What suits a binder to a luciferase-like monooxygenase

Which residue stands out where this antibody meets its target? It is an arginine, a long, positively charged side chain on a helix, with prolines, alanines and a valine among its neighbours. A binder here has to deal with both a charge and a largely nonpolar surface. The target is a luciferase-like monooxygenase family protein from Actinomycetes, and the binder is an antibody Fv, made of one heavy-chain and one light-chain variable domain.

Target sequence: MGESKLNRYGVWKGGPVTPEQARTIEDLGYGSVWVGGVFTADLAYVEPLLAVTENLTVASGIVNIWTSPVDEIAAAFHRIEAAYPGRFLLGVGAGHPEASAEYRKPYDALVEYLDGLDAAGVPKERRVLAALGPRC

Starting antibody, heavy-chain then light-chain: VH: EVQLVESGGGLVQPGGSLRLSCAASGYTVSNHATHWVRQAPGKGLEWVGYNYPSKGSSNYNEKFKGRFTISSDKSKNTAYLQMNSLRAEDTAVYYCSRGYGKALFEYWGQGTLVTVSS VL: DIQMTQSPSSLSASVGDRVTITCRASQAVYISLAWYQQKPGKAPKLLIYSASYLQTGVPSRFSGSGSGTDFTLTISSLQPEDFATYYCQEYRTFPWTFGQGTKVEIK

Structure prediction before any mutation:
């Protein structure tokens, strides 16, 4: 195979990724970019990155279930999938609560959110679940 | 280095057929989308369509649907534009391009002229 | 289909001038907008992608701006090699469409 070894690896960025950065990441041979700091449920930042790359996978790292309604995220996933089949991974998570009582609540909320994604037809293999571990 | 070279243009009568070739070097044609864009003499640019062989994906400007087909031959590392039922308004320089995503045209061939005339 | 309208259709300018070309989309294309330069007898050359990002190897005197429906290509100080025809192109919705072109000529 003539592929770069880096295509098995992704790049994670804690803030917005520009179209120019997405092209650079692909040109270096990486297979994916994980975008932190998602601020809207419409995931409008995703298509501009996919439009300027050939094979790069873009992933949310992560969608916060508390601020992102499941039906809006599912609609955005299907919009992106229709235009760029197989090139978006939906990372979701609840964050890490400060108290133990809230820890149980985030687990239940995440399960309910994943059930909502199931009901909306988002394939399980296209999701990545953030661990409910230490904060930051 | 990525290079694209079109060939196969020429004079053809209305109703005729012609196949254009886009020979690629510096990359593998089946792993990328190949687009065709045309330009009538003295006119602007018009997107024809694309084919991405390894993904089994294609899309065409509806204006040409049913008459034009984009294909490739992996063994020759070449893409093709098959044009059928040609009309005078199909007279143009035809370019092939390797596009990013859906249609960001970074690499272009030199173009090949197709003239459709009695 | 999205129609792309460029303005002006042509202009005359001198070396050193600031040149501005506009492109209007009939429907919102967000930032899925590219600019190309074409010289006679040559294939188009990509200048700007995603409305405002400079393609590798393109001089910094070229810049793009806009989002949604209204876009601008600016050449801050026109050089002799910049006399060409410029096209905008949307890549939001099939079929991809180009503007009709703006010819920049020497005054």
């Amino acid at each position: 195979m003539g592929e770069s070894k880096l295509n098995r690896y992704g790049v994670w960025k804690g803030g917005p990724v520009t179209p120019e950065q997405a092209r650079t990441i692909e040109d270096l041979g990486y297979g994916s970019v994980w975008v932190g700091g998602v601020f809207t449920a419409d995931l409008a930042y995703v298509e501009p990155l996919l439009a300027v790359t050939e094979n790069l996978t873009v992933a949310s790292g992560i969608v916060n279930i508390w601020t992102s309604p499941v039906d809006e995220i599912a609609a955005a996933f299907h919009r992106i999938e229709a235009a760029y089949p197989g090139r978006f991974l939906l990372g979701v998570g609840a964050g890490h609560p400060e108290a133990s009582a809230e820890y149980r609540k985030p687990y239940d909320a995440l399960v309910e959110y994943l059930d909502g994604l199931d009901a909306a037809g988002v394939p399980k293999e296209r999701r990545v679940l953030a661990a409910l571990g230490p904060r930051c | 280095e990525v290079q694209l070279v079109e060939s196969g243009g020429g004079l053809v009568q209305p109703g005729g057929s012609l196949r254009l070739s886009c020979a690629a070097s510096g990359y593998t044609v089946s792993n990328h989308a190949t687009h065709w864009v045309r330009q009538a003499p003295g006119k602007g640019l018009e997107w024809v369509g694309y084919n991405y062989p390894s993904k089994g994906s294609s899309n065409y400007n509806e204006k040409f649907k049913g008459r034009f087909t984009i294909s490739s031959d992996k063994s020759k590392n070449t893409a093709y534009l098959q044009m059928n039922s040609l009309r005078a308004e199909d007279t143009a320089v035809y370019y092939c391009s390797r596009g990013y995503g859906k249609a960001l045209f970074e690499y272009w061939g030199q173009g090949t002229l197709v003239t459709v005339s009695s | 289909d999205i129609q792309m309208t460029q303005s002006p259709s042509s202009l005359s300018a001198s070396v050193g001038d600031r040149v501005t070309i506009t492109c209007r989309a009939s429907q919102a294309v967000y930032i899925s907008l590219a600019w190309y330069q074409q010289k006679p007898g040559k294939a188009p050359k990509l200048l700007i992608y995603s409305a405002s990002y400079l393609q590798t190897g393109v001089p910094s005197r070229f810049s793009g701006s806009g989002s949604g429906t209204d876009f601008t290509l600016t050449i801050s100080s026109l050089q002799p090699e910049d006399f060409a025809t410029y096209y905008c192109q949307e890549y939001r919705t099939f079929p991809w469409t180009f503007g009709q072109g703006t010819k920049v000529e020497i005054k």

Residues are numbered straight along each chain as shown. The structures and the outcomes alike are computed: they reflect how good each interface is predicted to be, and no experiment stands behind them.

The arginine is target R23. In the starting model, heavy-chain E106 forms a salt bridge with it, and light-chain Q55 hydrogen-bonds to it. Heavy-chain Y100 and L104, both in the CDR-H3 loop, lie against target V52, while light-chain Y30 and I31 cover target P48. Each mutant below is compared with the incumbent, the best design so far.

What does the mutant R98K+G101T+K102Y+Y49W do, with three mutations in heavy-chain CDR-H3 and the last in the light-chain framework?

Prediction: binding is predicted to stay about the same, so the incumbent remains. Heavy-chain R98 gives up its salt bridge with target E54, and K98 finds no lasting partner. In place of G101's backbone pairing with target T53, the T101 side chain hydrogen-bonds to the backbone of A51 and touches T53. Y102 reaches target Y84, and light-chain W49 adds E20 to the P19, R23 and V52 contacts of Y49. Gains and losses may offset each other, but the four mutations cannot be separated.

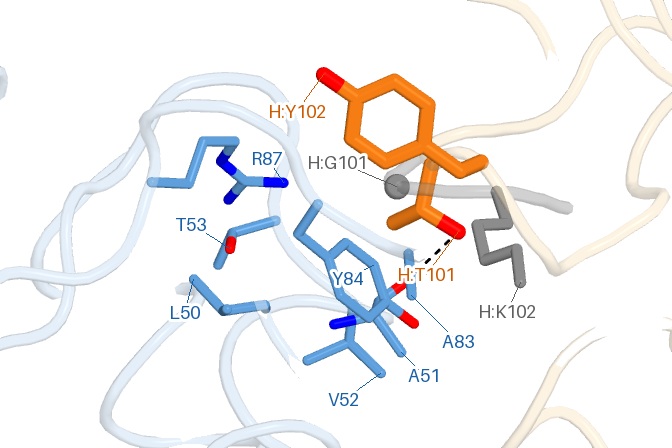
Old side chains are gray, new ones orange and target residues blue in this close-up of heavy-chain G101T and K102Y near target A51, T53 and Y84. Throughout, dashed lines are the polar contacts of just the one model drawn; a bond that most other predictions lack is treated as absent in the text.

What if heavy-chain K102, in CDR-H3, becomes proline by itself, as K102P?

Prediction: this mutant is predicted to boost binding, and it becomes the incumbent. K102 only grazes target A51, whereas P102 rests against target Y84. Proline's compact, nonpolar ring plausibly suits that aromatic neighbour. The whole pose also shifts, however: heavy-chain K55 gains a hydrogen bond to the backbone of E54 and L104 meets A51, while light-chain Y91 leaves A51. The gain therefore can't be pinned on the proline contact alone.

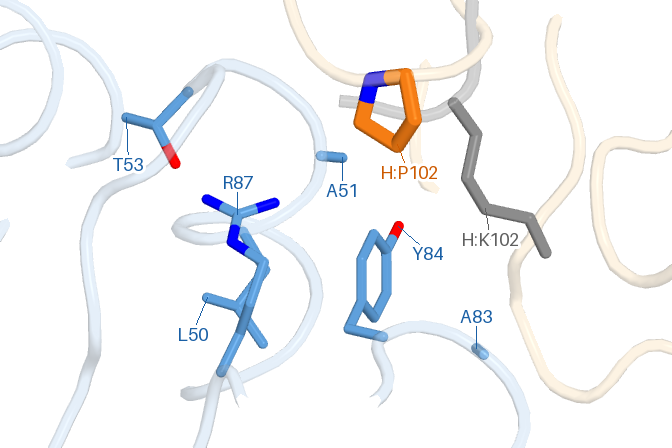
Close-up of heavy-chain K102P with target A51, A83 and Y84.

Can an aromatic ring replace the charge at light-chain R92, in CDR-L3, through R92Y?

Prediction: the mutant is predicted to diminish binding, and the incumbent stays. R92 hydrogen-bonds to the backbone of target R79 and lies against A83. Y92 still engages R79, and touches E47 as well, but the pose moves. Heavy-chain K55 loses its bond to the E54 backbone, and light-chain Y30 loses E47. Since Y92 is well supplied with contacts, the cost may lie in the rearrangement around it.

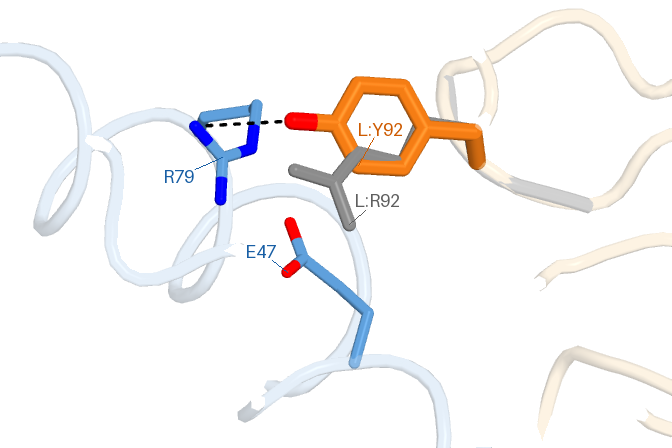
Close-up of light-chain R92Y with target E47 and R79, the old binder laid onto the new pose.

Does heavy-chain Y100, in the middle of CDR-H3, do better as methionine, in Y100M?

Prediction: binding is predicted to improve, and M100 is carried forward. Both side chains lie against the same two target residues, R23 and V52, so the contacts do not explain the gain. One inference is that methionine, nonpolar and without tyrosine's hydroxyl, is a better match for V52.

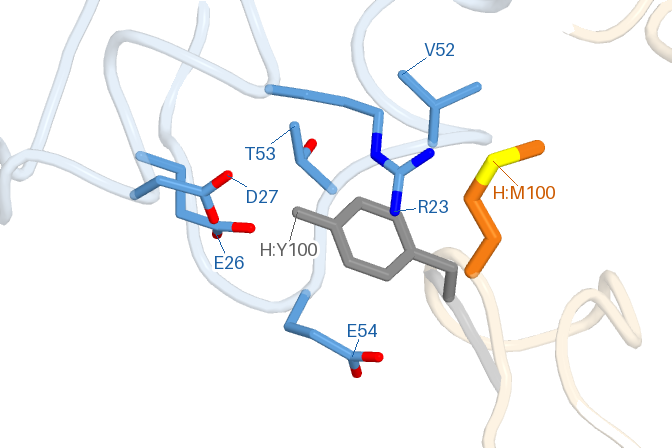
Close-up of heavy-chain Y100M with target R23, V52 and E54.

What follows from trimming heavy-chain N31, in CDR-H1, to glycine, as N31G?

Prediction: essentially no change in binding is predicted, and the incumbent is kept. Neither N31 nor G31 holds on to any target residue, which fits a position with little say in the interface.

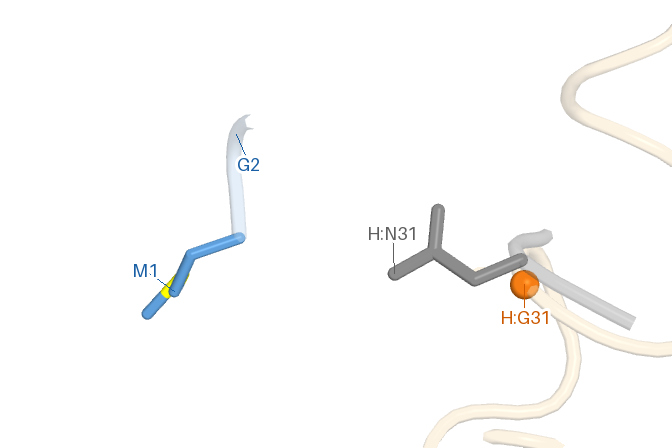
Close-up of heavy-chain N31G with target M1 and G2.

Is there room for a large side chain at heavy-chain G101, in CDR-H3, as G101Y?

Prediction: the mutant is predicted to diminish binding severely, and it is dropped. The backbone of G101 hydrogen-bonds to target E54. Y101 instead grazes six target residues, among them L50, Y84 and R87, without settling on any. Heavy-chain K55 loses the E54 backbone and M100 loses R23, although Y52 gains a hydrogen bond to E54. Tyrosine's bulk is probably too much for this tight spot.

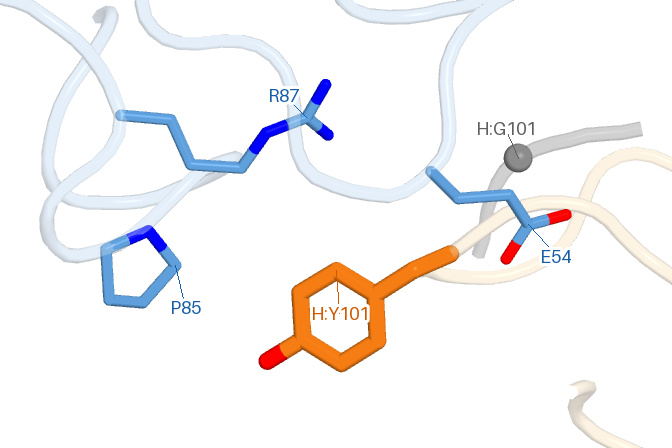
Close-up of heavy-chain G101Y with target E54, P85 and R87, the old binder laid onto the new pose.

How much depends on heavy-chain Y52, in CDR-H2, when it turns into histidine, as Y52H?

Prediction: binding is predicted to hold level, so the incumbent stands. Y52 hydrogen-bonds to target N55, while H52 merely brushes E54. The backbone bond from heavy-chain G101 to E54 disappears too. That the prediction hardly moves suggests these polar contacts add little here.

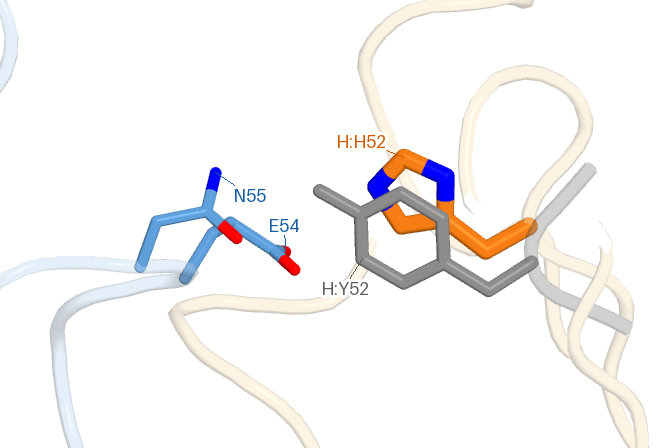
Close-up of heavy-chain Y52H with target E54 and N55.

Would a polar side chain serve at heavy-chain L104, near the end of CDR-H3, as L104Q?

Prediction: a large loss of binding is predicted, and the mutant is set aside. L104 lies against target A51. With Q104, the model no longer places the antibody reliably, so there are no new contacts to read. Glutamine's polar end is likely a poor match for a nonpolar spot that leucine fills.

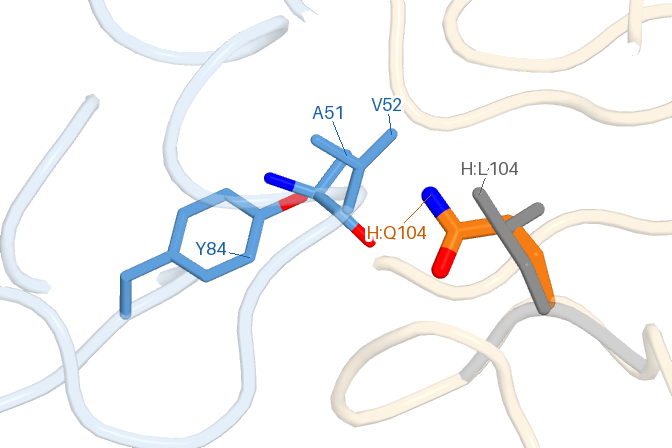
Close-up of heavy-chain L104Q with target A51, V52 and Y84.

Heavy-chain R98, at the base of CDR-H3, now sits close to target R23, two positive charges side by side. Does R98F, which removes one, help?

Prediction: no, binding is predicted to fall sharply, and R98 is retained. F98 finds no lasting partner of its own. Elsewhere in the loop, M100 comes away from V52, P102 from Y84, and the G101 backbone from E54, while L104 gains V52. Relief from like charges would be expected to help, so R98's own contacts do not explain the result; the disturbed loop might.

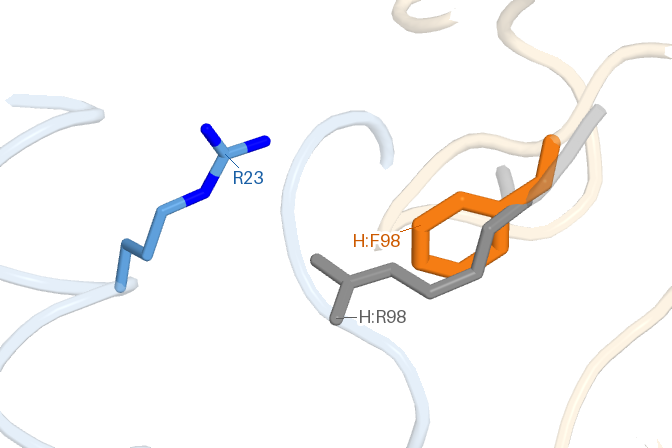
Close-up of heavy-chain R98F with target R23.

What does a larger aromatic ring bring at heavy-chain H32, in CDR-H1, as H32Y?

Prediction: about equal binding is predicted, and the incumbent is unchanged. H32 just grazes target E54; Y32 lies firmly against it, and heavy-chain Y52 adds a hydrogen bond to the same residue. The contacts do not show why this extra touch earns nothing.

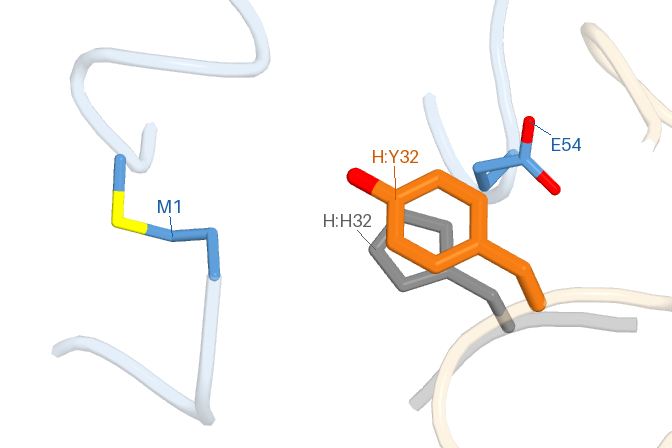
Close-up of heavy-chain H32Y with target M1 and E54.

Can light-chain Y30, in CDR-L1, grow into tryptophan, as Y30W?

Prediction: the swap is predicted to make no real difference, and Y30 stays. Y30 covers target E47 and R79. W30 keeps both, reaches A44 and hydrogen-bonds to E47. Both are aromatic, which may be what the position needs.

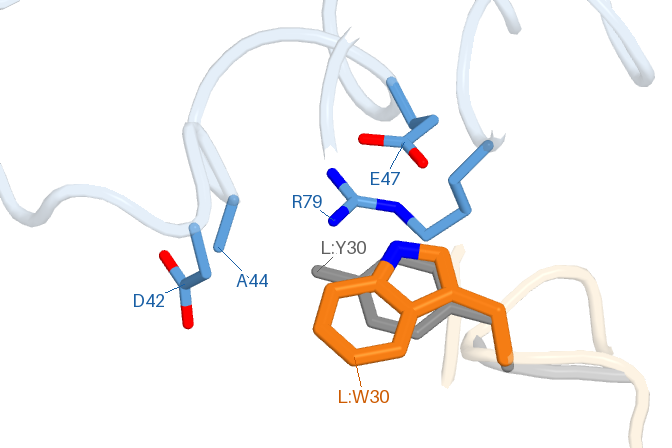
Close-up of light-chain Y30W with target D42, A44, E47 and R79.

What happens when polar or charged residues arrive together in Y52K+M100Q on the heavy-chain and Q55D+R92Q on the light-chain?

Prediction: together they are predicted to diminish binding heavily, and none is kept. K52 gains a salt bridge with target E54 and keeps N55. Q100 trades V52 for hydrogen bonds to E26 and D27, while still touching R23. Q92 loses the R79 backbone, and D55, like Q55 before it, touches nothing. Losing nonpolar cover on V52 may contribute, but no single mutation can be blamed.

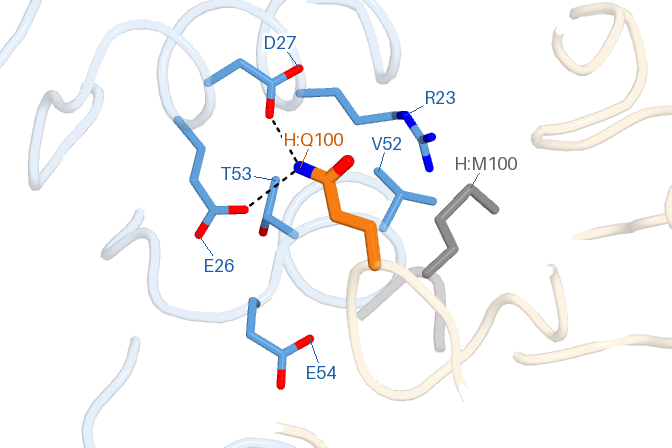
Close-up of heavy-chain M100Q with target R23, E26, D27 and V52.

And Y52H+P53Q+G99S on the heavy-chain with Y49H in the light-chain framework?

Prediction: this mutant is predicted to boost binding, and all four mutations are carried forward. The contacts barely change: H52 gives up target N55, Q53 touches nothing, S99 grazes E54 as G99 does, and H49 lies against P19 and V52 just as Y49 does. Those contacts do not explain the gain. Y52H was about neutral alone in the earlier background, but the other three remain unseparated.

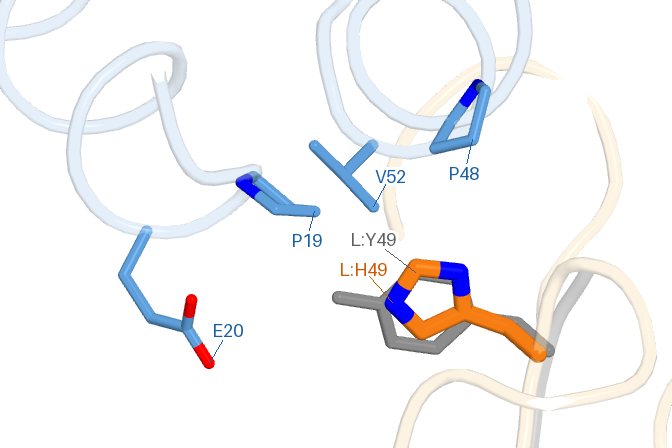
Close-up of light-chain Y49H with target P19, E20, P48 and V52.

Does light-chain S50, in CDR-L2, tolerate something longer, as S50M?

Prediction: binding is predicted to drop steeply, and serine remains. S50 sits against target P48. With M50, the modelled placement of the antibody becomes unreliable. Size is the likely problem, since methionine is much longer than serine.

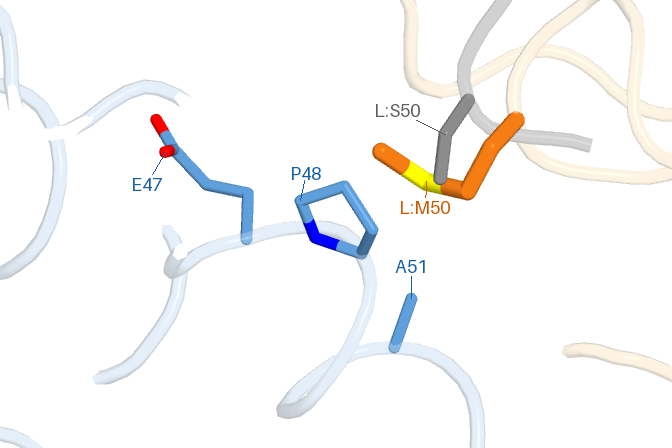
Close-up of light-chain S50M with target E47, P48 and A51.

Now that proline is in place, what does returning to lysine do at heavy-chain position 102, as P102K?

Prediction: binding is predicted to come out roughly even, so the incumbent keeps P102. K102 still lies against target Y84 and also hydrogen-bonds to the backbone of A83, while light-chain R92 gains contact with A83. Lysine's long chain can probably do both jobs in this background.

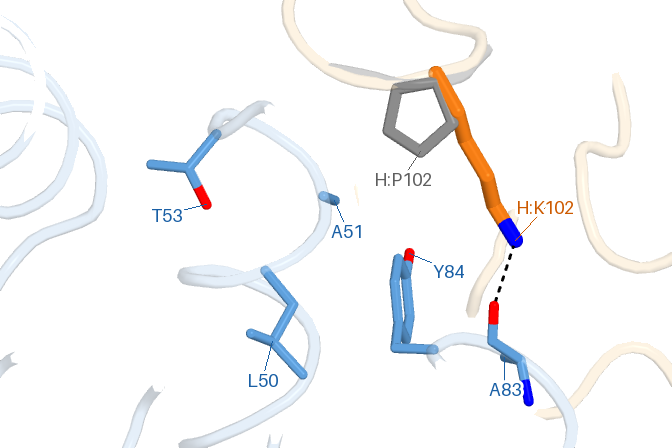
Close-up of heavy-chain P102K with target A51, A83 and Y84.

Could a negative charge at heavy-chain M100 exploit target R23, as M100E?

Prediction: it is predicted to diminish binding greatly, and M100 stays. M100 covers R23 and V52; E100 leaves the model without a dependable placement. A charged side chain probably suits nonpolar V52 badly, and the nearby arginine does not make up for it.

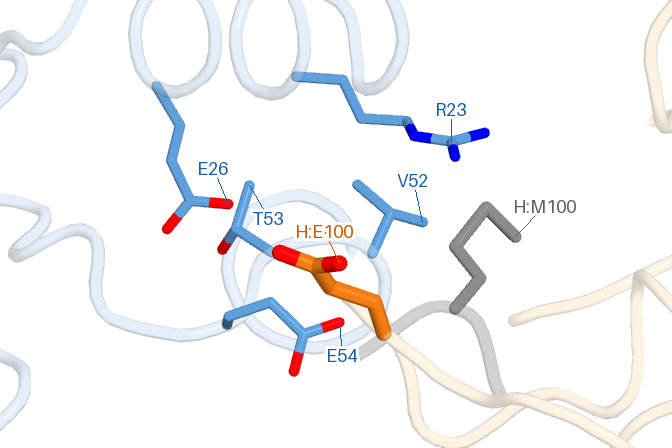
Close-up of heavy-chain M100E with target R23, V52 and E54, the variant laid onto the earlier design's pose.

Which design comes out best? It is the incumbent left standing, with heavy-chain Y52H, P53Q, G99S, Y100M and K102P and light-chain Y49H, and it is predicted to bind far better than the start.

Final antibody, heavy-chain then light-chain: VH: EVQLVESGGGLVQPGGSLRLSCAASGYTVSNHATHWVRQAPGKGLEWVGYNHQSKGSSNYNEKFKGRFTISSDKSKNTAYLQMNSLRAEDTAVYYCSRSMGPALFEYWGQGTLVTVSS VL: DIQMTQSPSSLSASVGDRVTITCRASQAVYISLAWYQQKPGKAPKLLIHSASYLQTGVPSRFSGSGSGTDFTLTISSLQPEDFATYYCQEYRTFPWTFGQGTKVEIK

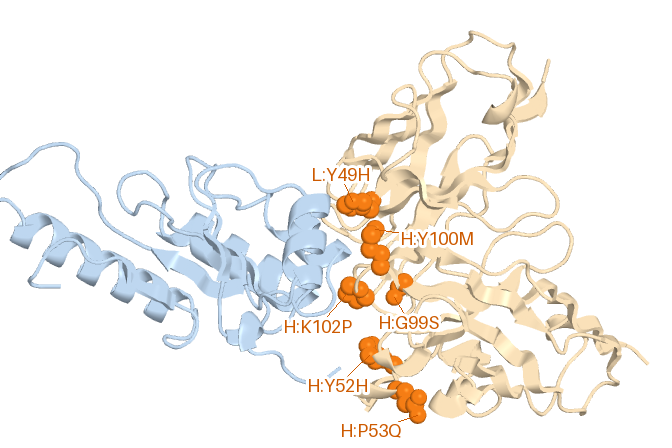
The whole final complex, target pale blue and binder pale orange, with side chains that differ from the start as orange spheres.

What, then, does this target want from a binder? The predictions favor a nonpolar CDR-H3 centre. Heavy-chain position 100 favors methionine over tyrosine against R23 and V52; glutamate fails there, and glutamine appears only in a failed combination. Position 104 needs a nonpolar side chain such as leucine at A51, not glutamine. At 101, glycine is favored and tyrosine is to be avoided; threonine appears only in a neutral combination. Position 102 should reach Y84: proline helped first, though lysine later matches it. Arginine at 98 is worth keeping over phenylalanine, for reasons the contacts leave open.

On the light-chain, position 50 favors small serine by P48 over methionine. Position 92 favors arginine, bonded to the R79 backbone, over tyrosine. Position 30 accepts either tyrosine or tryptophan beside E47 and R79. At 49, tyrosine, tryptophan and histidine all cover P19 and V52, but their separate effects are unknown. Heavy-chain E106 still pairs with R23 in the final model, a sensible match of charges that no mutant tests. Heavy-chain 31, 32 and 52 look forgiving, so added contacts there are no promise of better predicted binding.